# Tuning a minibinder against FliW, swap by swap

The target is flagellar assembly factor FliW from Campylobacterales: MLFDIAMPILGFDDLKKVKLTKIDELFMKLDNVESDKPSFTLINPFMLRDYDIELPDSAKQILQLDENANVLVLNIMIVNSQIENSTINFIAPLVFNVDKNLVGQVILDSNKYTNYGIMDSLSNFIKTDEIYE

The starting binder has 82 residues: GPGFRLKVTDEQLEEFIEESKEKFSKHGVDFDEMIEIVLESGSDEEFKEKGEKILKDVEDPEIRSLILIYTQIIVKLKRRLQ

Predicted starting complex, target first:
């Protein structure tokens, strides 16, 4: 599925067109259409934690998110050779308008979302001891 | 609405279980047994000990880690939906 980047991915301002490929319900791949780089591993945060975000009105306008928009929210994961030590950017989700084929990285207010980090370890969200809460 | 609080549906969980079984079955792993062991385990330490016995013939350490991670996520989701 092809998307136009309407809000830049931090550090990749030249990236304009991407292809989203489903791996499974947990992981997706995001690839530059115009070159062989960059590629991103994206993870579904709703499978890992209670992930609750509120998008700024400016982001909703740029991504053309109306009341009935088909929205997909995924987070960039930096893959480590020991996969459990991979880190996830929970403070800056990628938000997809599936109907309009738009995607943007939304940088959330860290003062509001104090437990969403830039590099949170995957290991923190797969511990079975803590899911009994 | 102003916020996104999506939850994993029963259908998404069942699809993830089937995807995981298909993905890891070629490594000789009984994925239903893995799930039961995590459900029965009282700690991550207990699960890892028992899981390593099941995974003893899986040589690739990345595959072993993925099987464990996927199993843990499946169990967390099963408990959340019940």
């Amino acid at each position: 599925m092809l998307f136009d980047i309407a809000m830049p991915i931090l550090g990749f301002d030249d990236l304009k067109k991407v292809k989203l490929t489903k791996i499974d319900e947990l992981f997706m791949k995001l690839d530059n259409v115009e070159s062989d780089k960059p590629s991103f591993t994206l993870i579904n945060p709703f499978m890992l934690r209670d992930y609750d975000i509120e998008l700024p009105d400016s982001a909703k306008q740029i991504l053309q998110l109306d009341e009935n928009a088909n929205v997909l929210v995924l987070n960039i994961m930096i893959v480590n050779s020991q996969i459990e030590n991979s880190t996830i950017n929970f403070i800056a989700p990628l938000v997809f308008n599936v109907d309009k084929n738009l995607v943007g990285q939304v940088i959330l207010d860290s003062n509001k979302y104090t437990n969403y980090g830039i590099m949170d370890s995957l290991s923190n969200f797969i511990k079975t001891d803590e899911i009994y809460e | 609405g102003p916020g996104f609080r999506l939850k994993v549906t029963d259908e998404q969980l069942e699809e993830f279980i089937e995807e995981s079984k298909e993905k890891f079955s070629k490594h000789g792993v009984d994925f239903d047994e893995m799930i039961e062991i995590v459900l029965e385990s009282g700690s991550d330490e207990e699960f890892k000990e028992k899981g390593e016995k099941i995974l003893k013939d899986v040589e690739d350490p990345e595959i072993r880690s993925l099987i464990l991670i996927y199993t843990q996520i499946i169990v967390k989701l099963k408990r959340r939906l019940q």

The site on FliW combines a hydrophobic patch (L26, F46, M47, L48, I83, I126) with acidic residues such as D24, E25 and E84. The binder covers it mainly with helices 1 and 4, while its N-terminal loop pairs with the backbone of target I53.

Every structure and binding effect described here is computed, not measured. Each step alters the template, the best design so far, and its swaps are discarded unless stated otherwise. Residues belong to the binder unless marked as target or FliW residues.

## Step 1

With R5K, F16D, E19L and V75A, computed binding goes down sharply, and no reliable pose emerges. In the template, F16 rests against target L26 and M47, while E19 forms a salt bridge with target K22. Aspartate at 16 probably puts charge on a greasy surface, and leucine cannot keep the bridge.

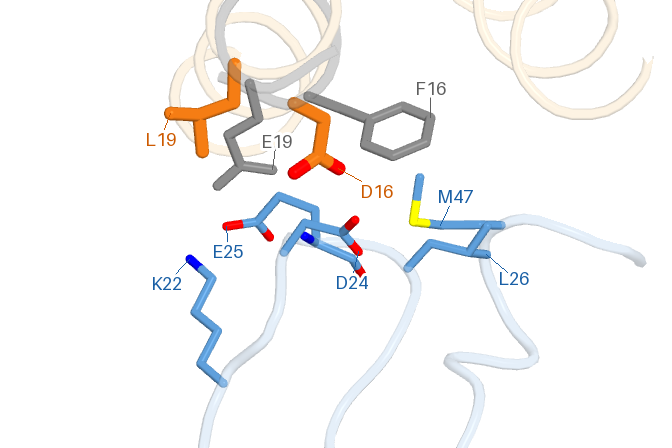
E19L and F16D overlaid on the template's pose near target K22, L26 and M47, with old side chains gray, new ones orange and target residues blue. In every panel, a dashed line is a polar contact in that particular model; the discussion ignores those that don't recur across predictions.

## Step 2

S43H with K76E underperforms in silico. K76 donates a hydrogen bond to the backbone of target F125; glutamate cannot, and finds no lasting partner as the binder shifts. Position 43 only grazes FliW either way, making K76E the likelier cause.

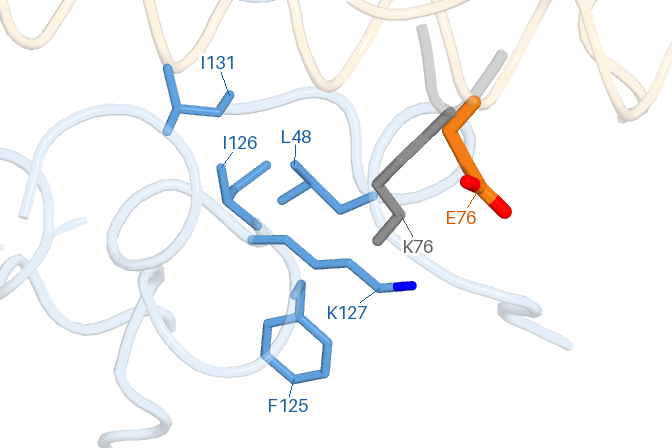
K76E beside target F125, I126 and K127.

## Step 3

E19D and Y70V lower the predicted affinity. The shorter D19 loses the bridge to target K22 and a hydrogen bond to the backbone of target E25. Valine gives up the tyrosine's hydrogen bond to target D24 and its packing against target L26 and F27. Both positions seem to need reach.

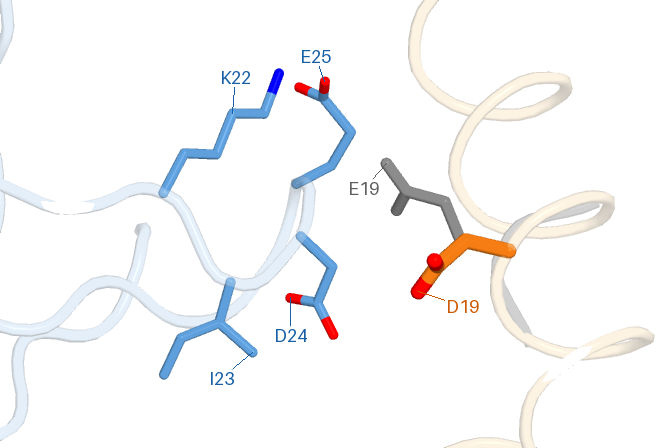
E19D near target K22, D24 and E25.

## Step 4

Given L6R and S65E, the binder is predicted to bind more tightly, and this variant becomes the template. R6 keeps leucine's contact with target F46 and adds a hydrogen bond to the backbone of target V71. Where serine hardly reached FliW, E65 lies against target Q82 and I83 and bonds to the latter's backbone. Either new anchor could contribute, as could a new salt bridge from K48 to target E84.

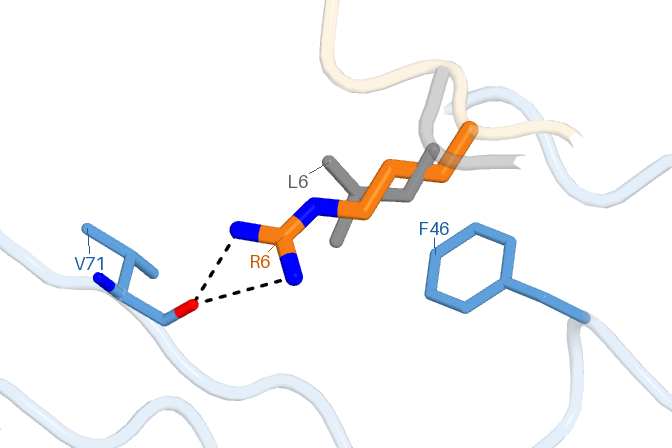
L6R with target F46 and V71.

## Step 5

The pair D44Q and I73F is expected to hurt. Q44 loses the aspartate's hydrogen bonds to target T128 and Y132. F73 touches more of the hydrophobic patch, adding target M47 and L48, but extra contact need not mean a better fit.

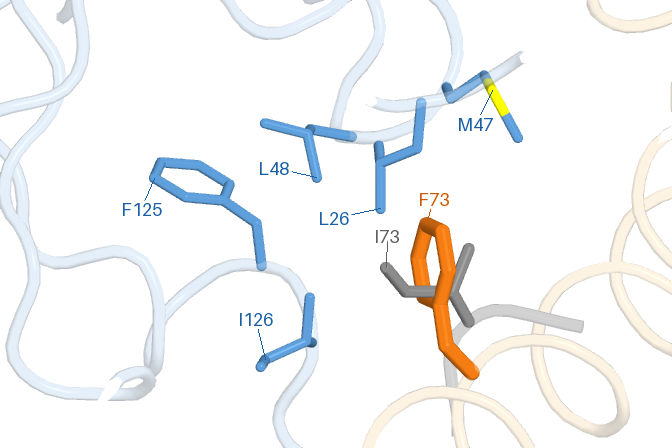
I73F among target L26, M47, L48 and I126.

## Step 6

V38K, S43F, E65H and R80E leave computed binding about level. Backbone hydrogen bonds to target F46, I83 and Y132 disappear as the binder repositions. In possible compensation, K38 pairs with target E130 and H65 bonds to target E84.

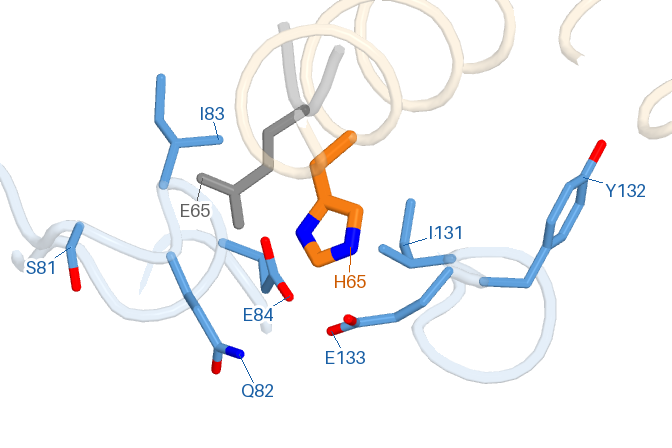
E65H near target I83, E84 and I131.

## Step 7

After K23A, Y70A, I73K and K76R, predicted affinity is far lower, and the binder cannot be placed with confidence. The alanines remove two partners of target D24, while lysine brings charge to where I73 meets target L26 and I126. Any of these could undermine the interface.

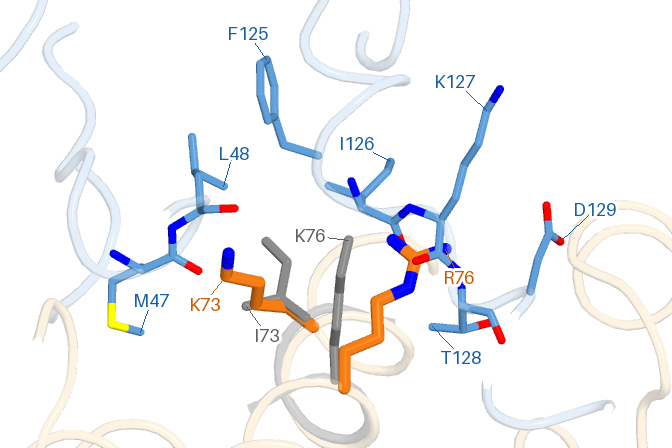
I73K and K76R overlaid on the template's pose near target L48, F125 and I126.

## Step 8

F4L, K23F, E65V and L66M underperform badly in silico. L4 preserves the backbone pairing with target I53, but F23 loses the salt bridge to target D24, and V65 the hydrogen bond to target I83. The binder shifts, with M66 now meeting target F27. Hydrophobic contact appears a poor substitute for these polar links.

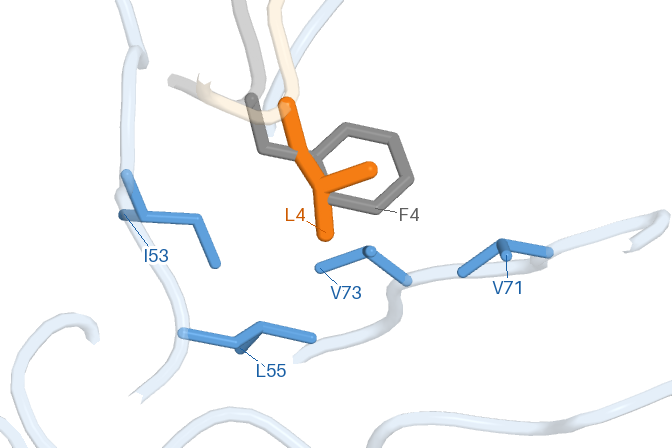
F4L against target I53, L55 and V71.

## Step 9

D44A and R79Y make little difference to predicted affinity. A44 gives up hydrogen bonds but nestles against target K127 and Y132, while Y79 lets go of target E130 and I131. New contacts from F47 and Q72 to target Y132 may offset the losses.

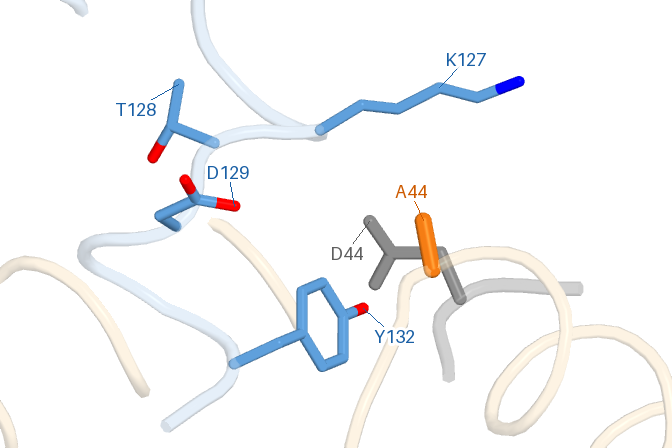
D44A near target K127, T128 and Y132.

## Step 10

With F4W and Q72R, computed binding holds steady. W4 keeps the pairing with target I53, and R72 gains a salt bridge to target E84. Losses elsewhere, including the bond from R6 to target V71, may cancel that gain.

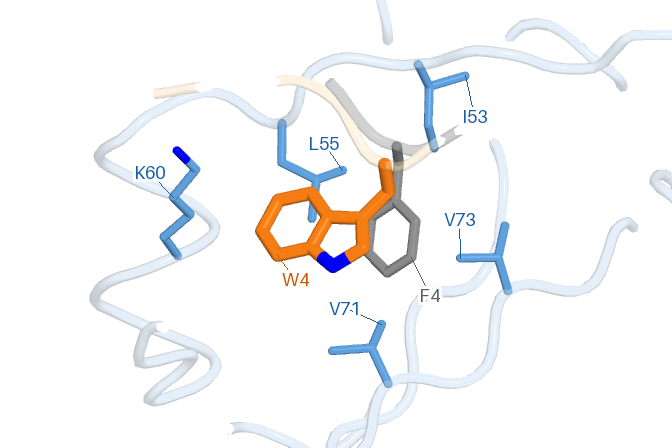
F4W beside target I53, L55 and V71.

## Step 11

E15T, E40K, E59P and Q72R together outperform the template in silico, and all four carry forward. T15 still touches target E25 but no longer sets acid against acid. R72 again bridges to target E84, and lies along target I126 and I131. K40 and P59 make no lasting contact with FliW. Better charge matching is a plausible explanation, though no swap is isolated.

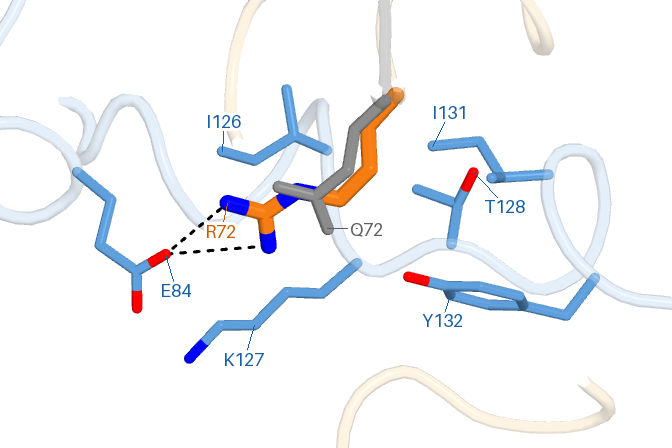
Q72R with target E84, I126 and I131.

## Step 12

V8M, D44M, Y70L and R79A send computed binding far down, leaving no trustworthy pose. Leucine lacks the ring and hydroxyl that Y70 offers to target D24, L26 and F27, and alanine cannot keep R79's bridge to target E133. The Y70 loss echoes steps 3 and 7, though again in company.

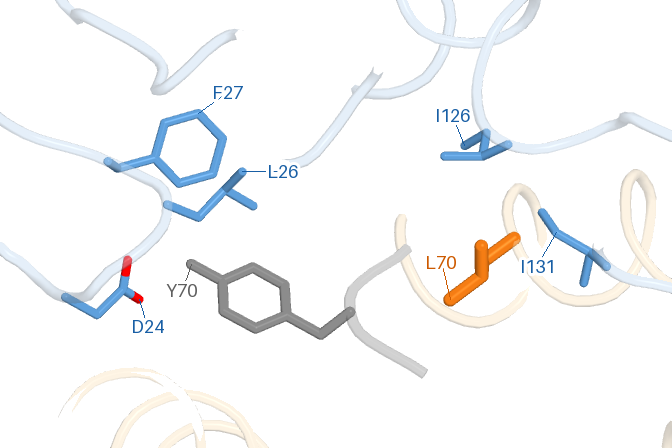
Y70L overlaid on the template's pose near target D24, L26 and F27.

## Step 13

F4W, T15K, G42K and E62K perform much like the template in silico. K15 gains a salt bridge with target E25 but sits near target K22, so attraction and repulsion may balance. W4 retains its backbone pairing, K62 leans on target I83, and K42 stays peripheral.

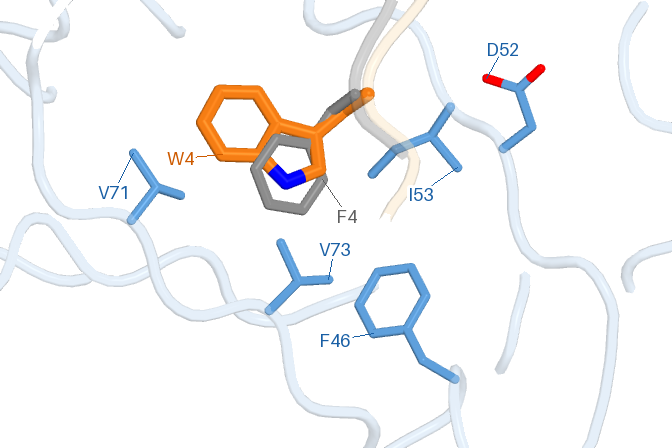
F4W near target I53 and V71.

## Step 14

A variant carrying P2A, F47M, R72H and K76E is predicted to bind much more weakly. H72 loses the bridge to target E84, E76 the bonds to the backbone of target L48 and F125, and M47 the packing against target Y132. As in step 2, helix 4 seems to miss its positive charge.

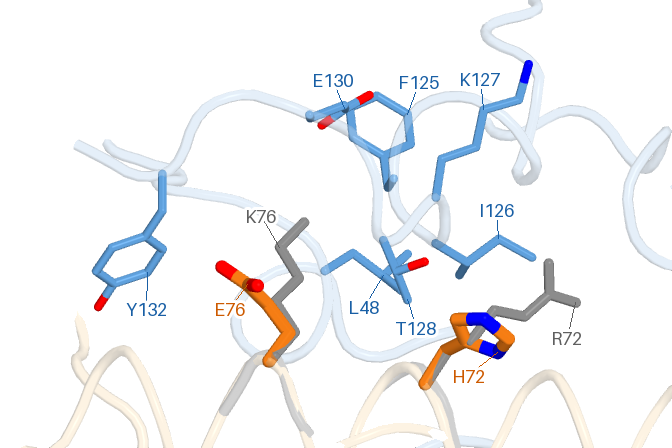
R72H and K76E near target L48, F125 and I126.

## Step 15

L39V and R80E leave predicted affinity essentially unchanged. Position 39 does not engage FliW. At 80, a salt bridge with target E130 turns into a meeting of like charges, and the contacts do not explain why this costs so little.

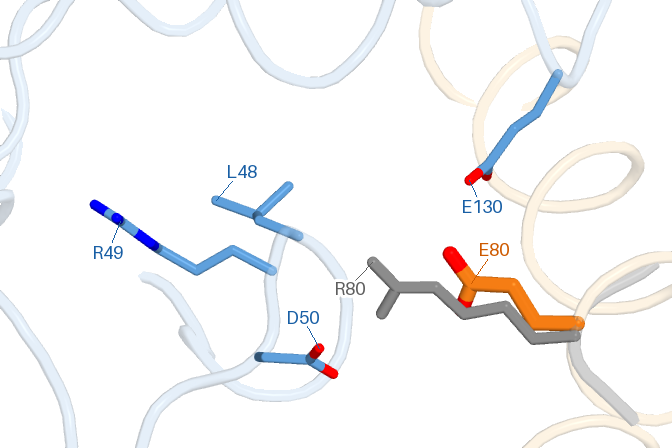
R80E beside target R49 and E130.

## Step 16

Under Q12E, S43E, L66Q and I73L, computed binding goes down. E12 brings an acid close to target E25, Q66 sets a polar group against target I83, and L73 trades target I126 for target M47. Each is a plausible cost.

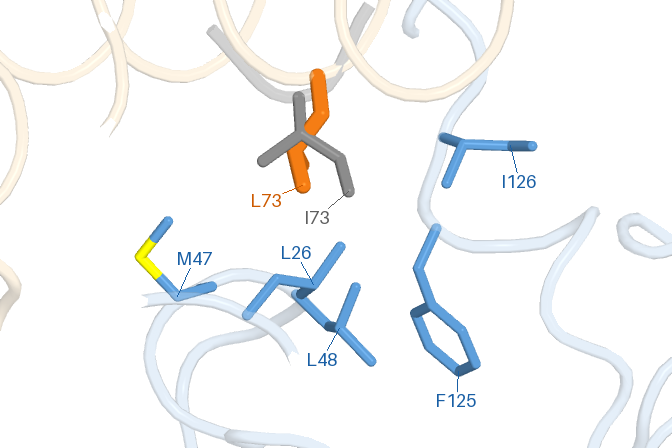
I73L among target L26, M47, L48 and I126.

## Step 17

R6H, L39E, E65S and R72Q are expected to hurt. The swaps at 6, 65 and 72 remove the bonds to the backbone of target V71 and I83 and the bridge to target E84, while E39 stays out of contact. This supports the joint value of the links gained in steps 4 and 11.

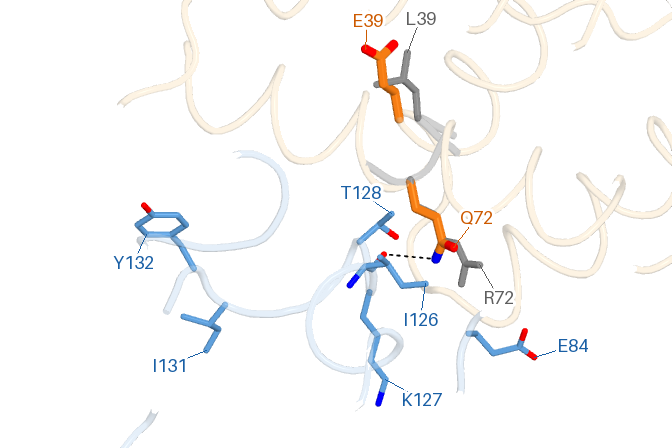
R72Q and L39E, with target E84, I126 and T128.

## Step 18

D44G and E65L give a much lower predicted affinity. L65 still touches target I83 but cannot hydrogen-bond to it, and G44 nearly loses hold of target Y132. Glycine may also loosen helix 3, and R72's bridge to target E84 disappears.

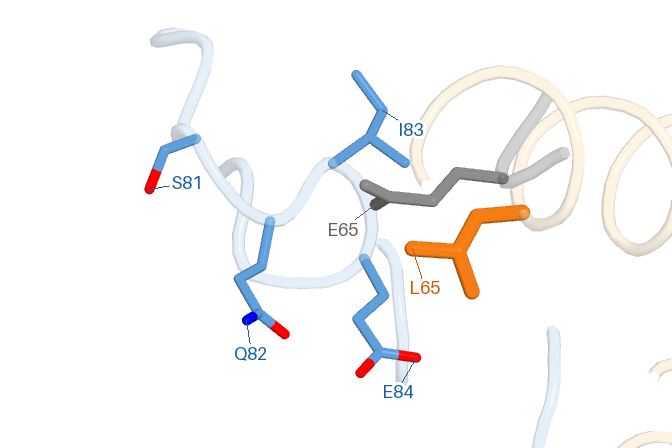
E65L beside target Q82, I83 and E84.

## Step 19

D44W plus E65Y underperforms in silico. W44 settles against target I126 and K127 without the hydrogen bond to target Y132, and Y65 merely brushes target I83 and E84. Bulk apparently does not repay the lost polar contacts.

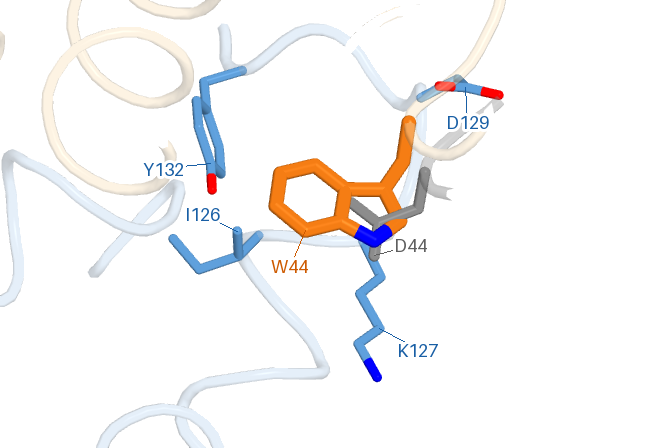
D44W near target I126, K127 and Y132.

## What FliW wants from a binder

The best design is the step 11 template, which carries L6R, E15T, E40K, E59P, S65E and Q72R. It has a confidently modelled interface and is predicted to bind more tightly than the start.

Its sequence is: GPGFRRKVTDEQLETFIEESKEKFSKHGVDFDEMIEIVLKSGSDEEFKEKGEKILKDVPDPEIRELILIYTRIIVKLKRRLQ

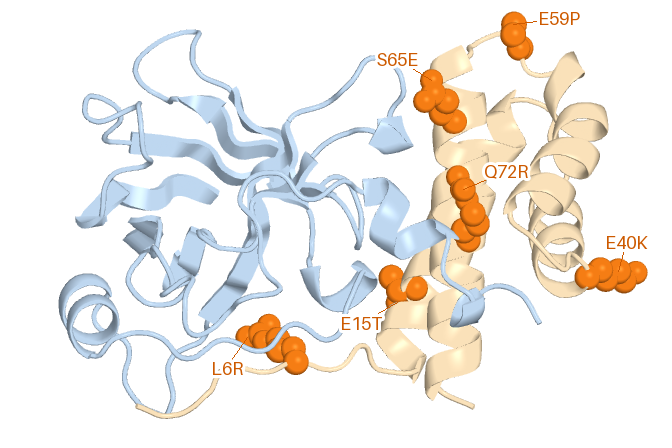
The final complex, with FliW pale blue, the binder pale orange and side chains that differ from the start as orange spheres.

Because swaps always come in groups, these preferences are inferences. The predictions favor a hydrophobic center, with F16, Y70 and I73 gathered around target L26 and the tyrosine also bonding to target D24. Around it they favor long polar side chains that reach FliW's backbone: R6 to target V71, E19 to target E25, E65 to target I83 and K76 to target F125. Positive partners suit the target's acids, K23 for target D24 and R72 for target E84, as does a non-acidic residue at 15.

Some positions look forgiving: tryptophan at 4, alanine at 44, tyrosine at 79 and glutamate at 80 all occur without a clear predicted cost, as does histidine at 65, which finds another hydrogen bond. The predictions disfavor charge at 16 or 73, smaller aliphatic residues at 70, hydrophobic replacements at 65 and an acid at 76.